The starting design is an 86-residue helical minibinder set against a bacterial nuclear transport factor 2 family protein.

Starting binder: NNKDIKSELNVLRDIADYQTDEERQEFLEMIRKTRKLVRASKYRDSPVNKRLLKTLDQLEKGEKTPEEIDKDLRKISRELMEEANQ

Target: MKSELRAEVYKVYQSYLDAFNREDLDGINACIEFPLTHIGNGNITVLDKFPLSPTEMKKAKGWHRSDSFEIDIVAMTETKAHLLCRNVRRLREDGSLIEQASVFYAFKKTADGWKMFAISDVVNPAD

All structures and effects on binding here are computed predictions, untested by experiment. Residues belong to the binder unless marked as the target's.

Along helix 1, S7, N10, V11 and D14 gather around target Y10. D4, R13 and D14 form salt bridges with target K11, D72 and R6, respectively. From helix 2, E26 and M30 meet target S3, while R74 in helix 4 pairs with target D72.

What happens with D4→E, D14→Q and N49→S? The mutant ranks lower than the start, which remains the incumbent, or best design so far. It has no reliably modelled placement. Neutral glutamine cannot keep D14's salt bridge to target R6, a plausible cost, though the substitutions are not tested separately.

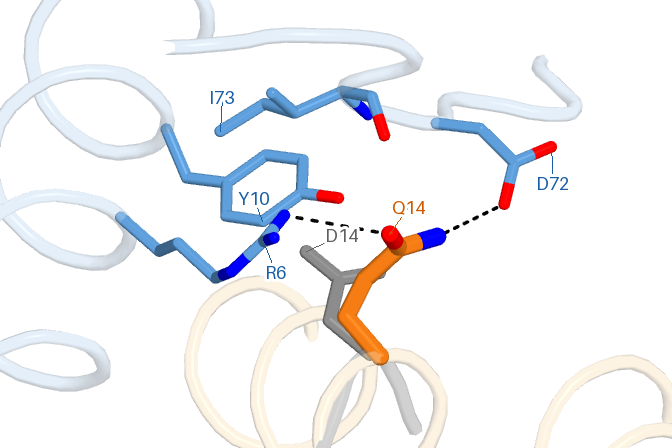
D14→Q beside target R6, Y10 and D72, with the old side chain gray, the new one orange and target residues blue. In every panel, a dashed line is a polar contact in that particular model; some don't hold up in repeat predictions, and the text doesn't count them.

How do V11→I and R13→Q fare? They score below the incumbent, and the binder's position is uncertain. Isoleucine may crowd V11's seat against target S3, R6, A7 and Y10, while glutamine lacks the charge that pairs R13 with target D72.

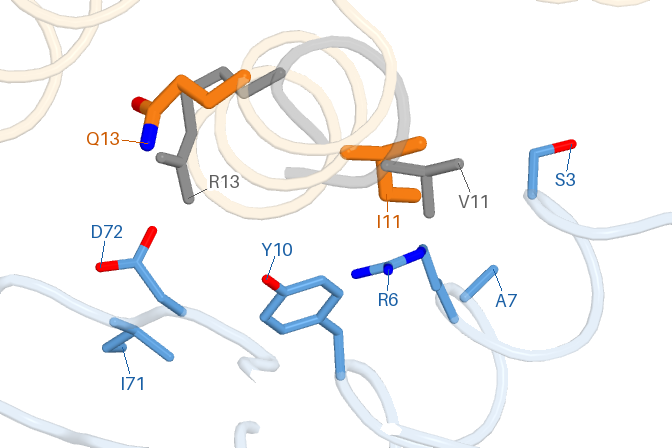
V11→I and R13→Q among target S3, R6, A7, Y10, I71 and D72.

What about S7→I, M30→I and R74→D? This mutant ranks about level with the incumbent and is set aside. I7 adds contact with target A7, and I30 still meets target S3, but D74 loses the bridge to target D72. Other salt bridges shift too, so gains and losses may cancel.

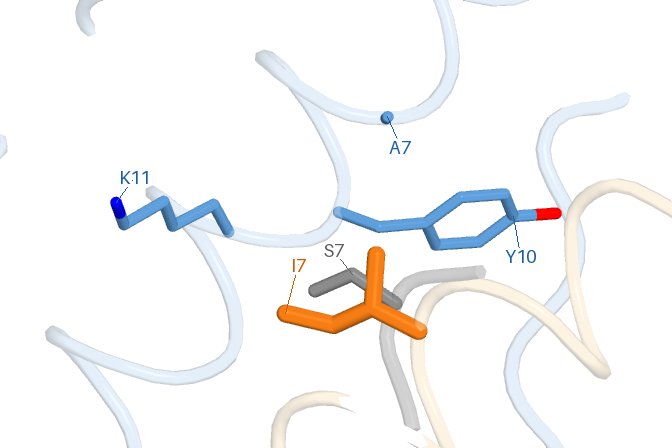
S7→I beside target A7, Y10 and K11.

What does R13→N do alone? It ranks lower, with no dependable pose. Arginine bridges to target D72 and hydrogen-bonds to the backbone of target I71, so short, neutral asparagine probably lacks the necessary reach and charge.

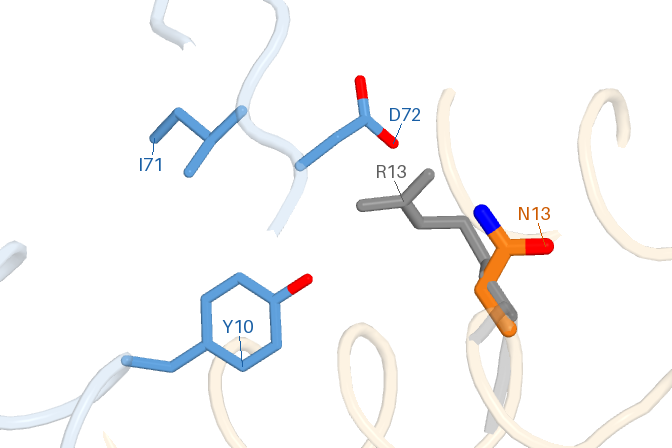
R13→N laid onto the earlier design's pose, near target Y10, I71 and D72.

Where do K3→Y and S7→V rank? Far higher, and this mutant becomes the incumbent. V7 keeps serine's contacts with target Y10 and K11 and adds target A7, suggesting that a nonpolar side chain suits this patch. Y3 only grazes target Q14 and D18, whereas K3 rests on target Q14 and hydrogen-bonds to target S15. R74 also gains a bridge to target E70. Neither substitution can take sole credit.

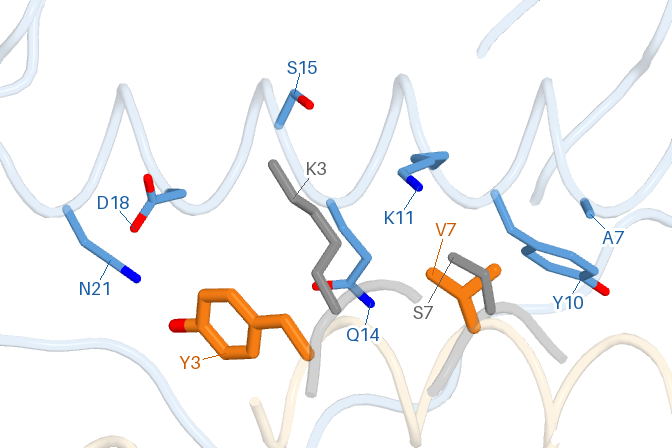
S7→V and K3→Y with target A7, Y10, K11, Q14, S15 and D18.

What follows from V11→Y, R13→Y and I15→L? The mutant scores far below the new incumbent and cannot be placed reliably. Tyrosine may be too large for V11's seat, and it cannot replace R13's salt bridge. I15 only brushes target S3, and leucine's contribution is unclear.

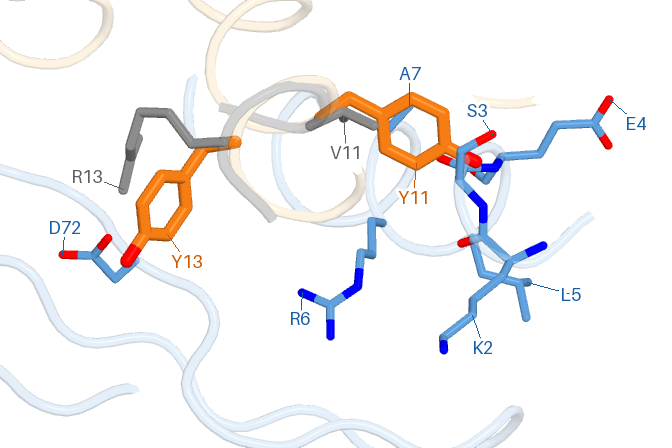
V11→Y and R13→Y overlaid on the earlier design's pose, near target S3, R6, A7 and D72.

How do I15→H and E26→R compare? They rank far lower. H15 leans on target S3, but R26 loses glutamate's hydrogen bonds to that residue's side chain and backbone. V11 also loses contact with target S3, R6 and Y10, suggesting a wider disturbance.

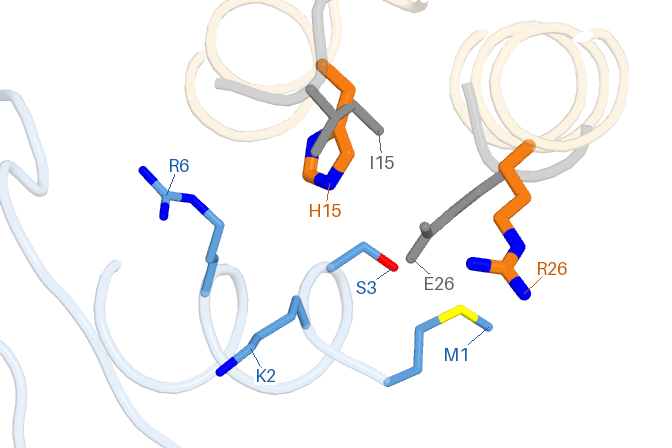
E26→R and I15→H beside target M1, K2, S3 and R6.

What comes of Y3→Q with R13→S? The pair scores below the incumbent. Q3 settles against target Q14, but S13 gives up the bridge to target D72, and R74 loses its bridge to target E70. The result fits the earlier cost of replacing R13 alone, although Q3 may contribute.

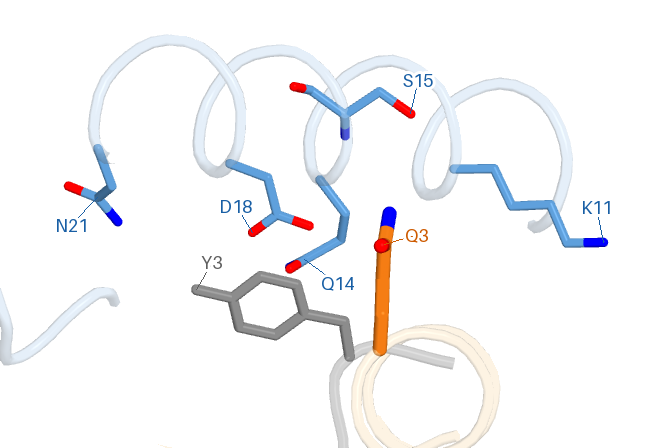
Y3→Q near target K11, Q14, S15, D18 and N21.

How does V7→Y perform? It ranks far lower. Tyrosine still touches target Y10 and gains a hydrogen bond to target Q14, but leaves target A7 and K11. Valine's compact fit appears to matter more than the added bond.

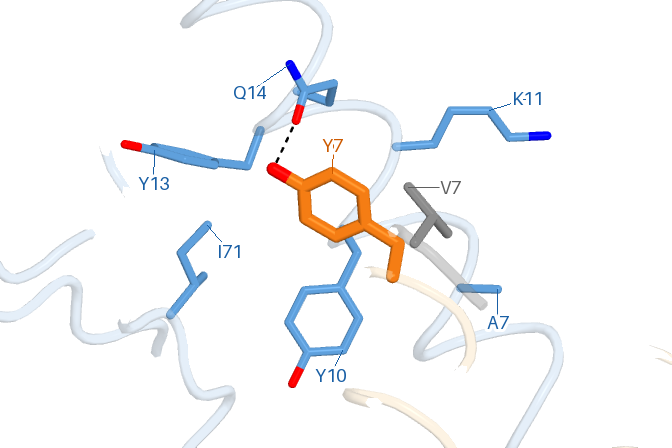
V7→Y among target A7, Y10, K11 and Q14.

And D14→F? This mutant falls far below the incumbent, with no trustworthy pose. Aspartate pairs with target R6 and hydrogen-bonds to target Y10. Phenylalanine can do neither, and its bulk probably fits poorly at this polar site.

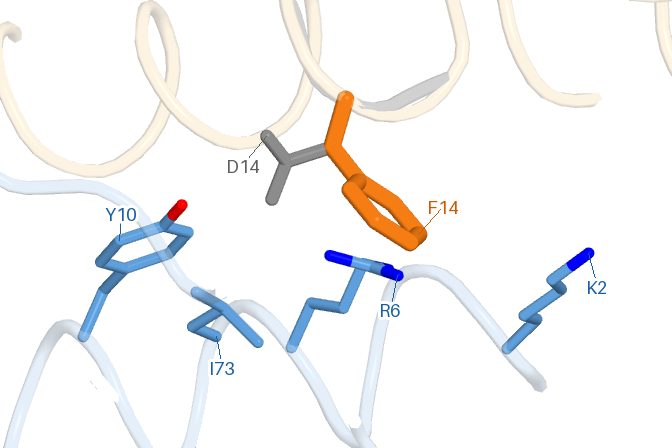
D14→F placed on the earlier design's pose, beside target K2, R6, Y10 and I73.

What is the effect of E26→H? It scores below the incumbent. Histidine keeps a hydrogen bond to target S3 but loses the one to its backbone, and V11 slips from target R6 and Y10. Despite new hydrogen bonds elsewhere, glutamate seems the better anchor, perhaps because both its oxygens can accept them.

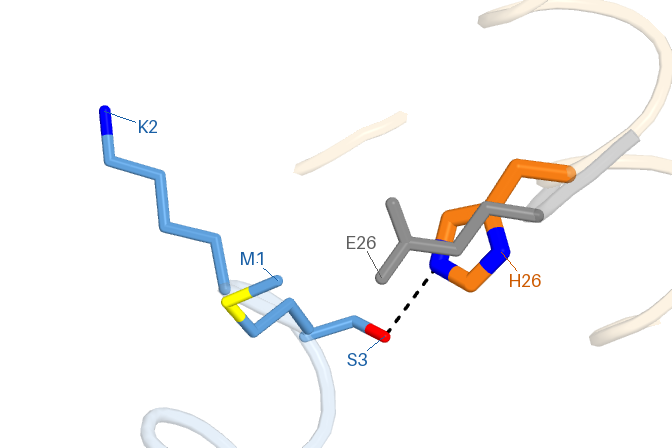
E26→H beside target M1, K2 and S3.

Where do V7→E and V11→E land? Far lower in rank, and without a reliable placement. Both valines lie against target A7 and Y10, where burying negative charges would probably be costly.

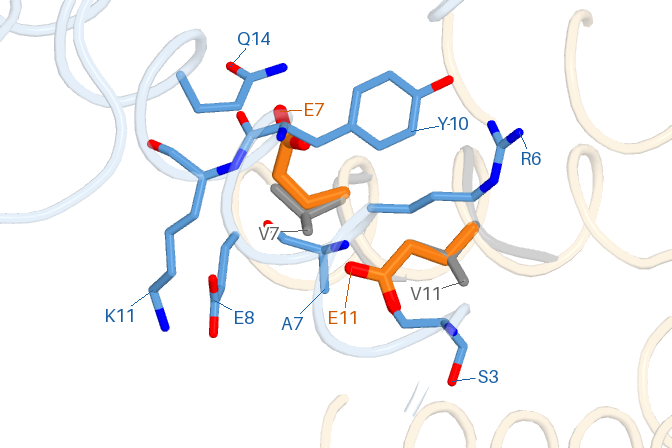
V7→E and V11→E superimposed on the earlier design's pose, near target R6, A7, Y10 and K11.

What do N10→F, E23→Q and R74→D yield? The mutant scores far below the incumbent, its pose unresolved. Phenylalanine may crowd target Y10, which N10 touches, and D74 turns attraction to target E70 and D72 into possible repulsion. E23 has no lasting contact to lose. Since R74→D also appears in the mutant that ranks level, it may not explain this drop alone.

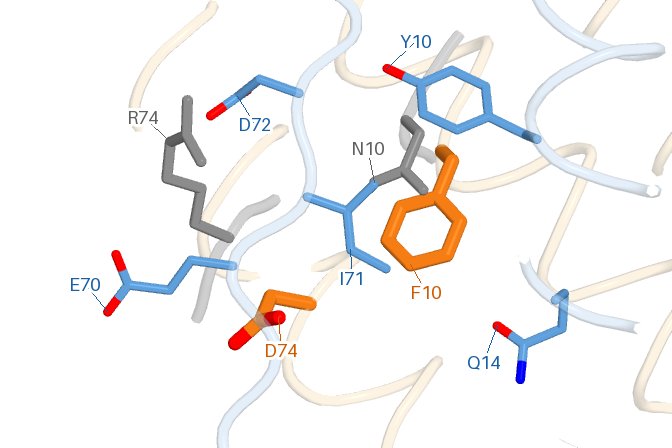
N10→F and R74→D with target Y10, Q14, E70, I71 and D72.

How about V7→R and E63→K? Together they rank far lower. R7 touches target Y10 and K11 but loses target A7, and brings a positive charge near that lysine. Loop position 63 makes no stable contact either way, so R7 is the likelier cause.

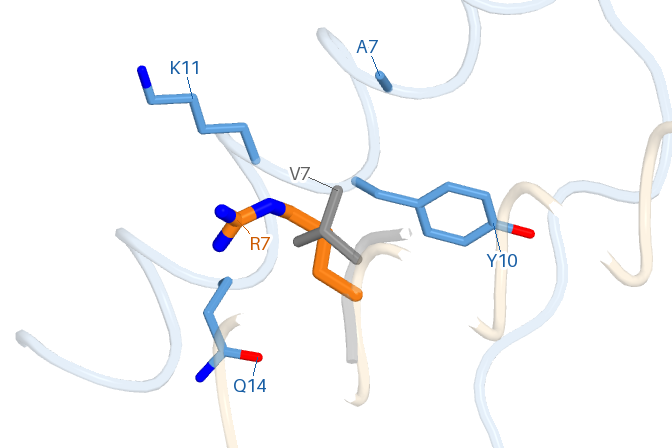
V7→R beside target A7, Y10, K11 and Q14.

What does M30→V bring? It scores above the incumbent and is carried forward. Valine touches target S3 more lightly than methionine does, while E26 gains a hydrogen bond to the backbone of target K2. The shorter side chain may give E26 room to settle.

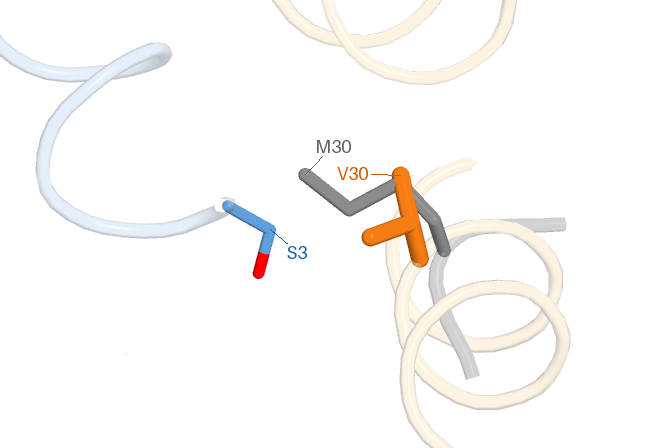
M30→V next to target S3.

How do D4→P, K6→I and R78→F fare? The mutant ranks higher and becomes the incumbent. In helix 4, F78 trades a salt bridge with target E70 for packing against target S68 and F69. M81 also reaches target F69 and E82 pairs with target R65, though R74 loses its bridge to target E70. Position 4 still lacks steady contact, and I6, like K6, only skims target Q14. The helix 4 packing is thus a plausible explanation, but no mutant isolates it.

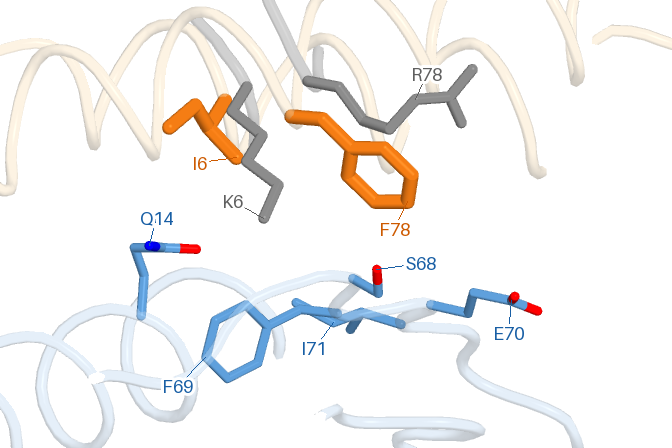
R78→F and K6→I with target Q14, S68, F69, E70 and I71.

This mutant is the best overall, scoring far above the start with a confidently predicted interface. It carries K3→Y, D4→P, K6→I, S7→V, M30→V and R78→F.

Final binder: NNYPIIVELNVLRDIADYQTDEERQEFLEVIRKTRKLVRASKYRDSPVNKRLLKTLDQLEKGEKTPEEIDKDLRKISFELMEEANQ

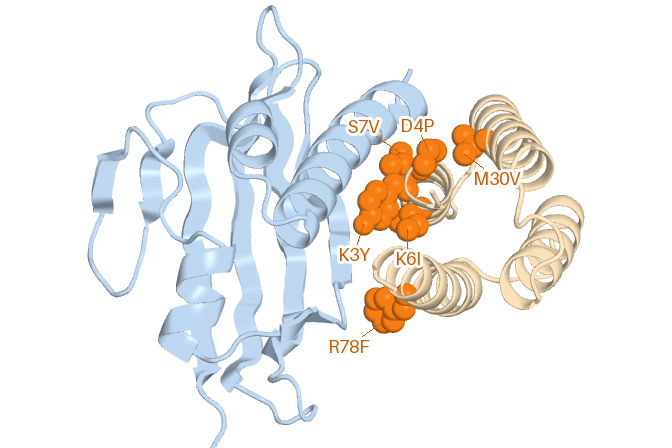
The whole final complex, with the target pale blue, the binder pale orange and side chains that differ from the start as orange spheres.

For this target, the predictions favor compact nonpolar side chains at binder positions 7 and 11, with valines lying against target A7 and Y10. Around them, they favor matched polar partners: R13 for target D72, D14 for target R6 and Y10, and E26 for target S3 and the nearby backbone, with a small neighbor such as V30. Hydrophobic F78 and M81 appear to extend the interface over target F69, although that evidence comes from combined substitutions.

The predictions argue against bulky or charged residues at position 7 and, less directly, at 11. They also disfavor removing the positive charge at 13 or replacing the acidic side chains at 14 and 26.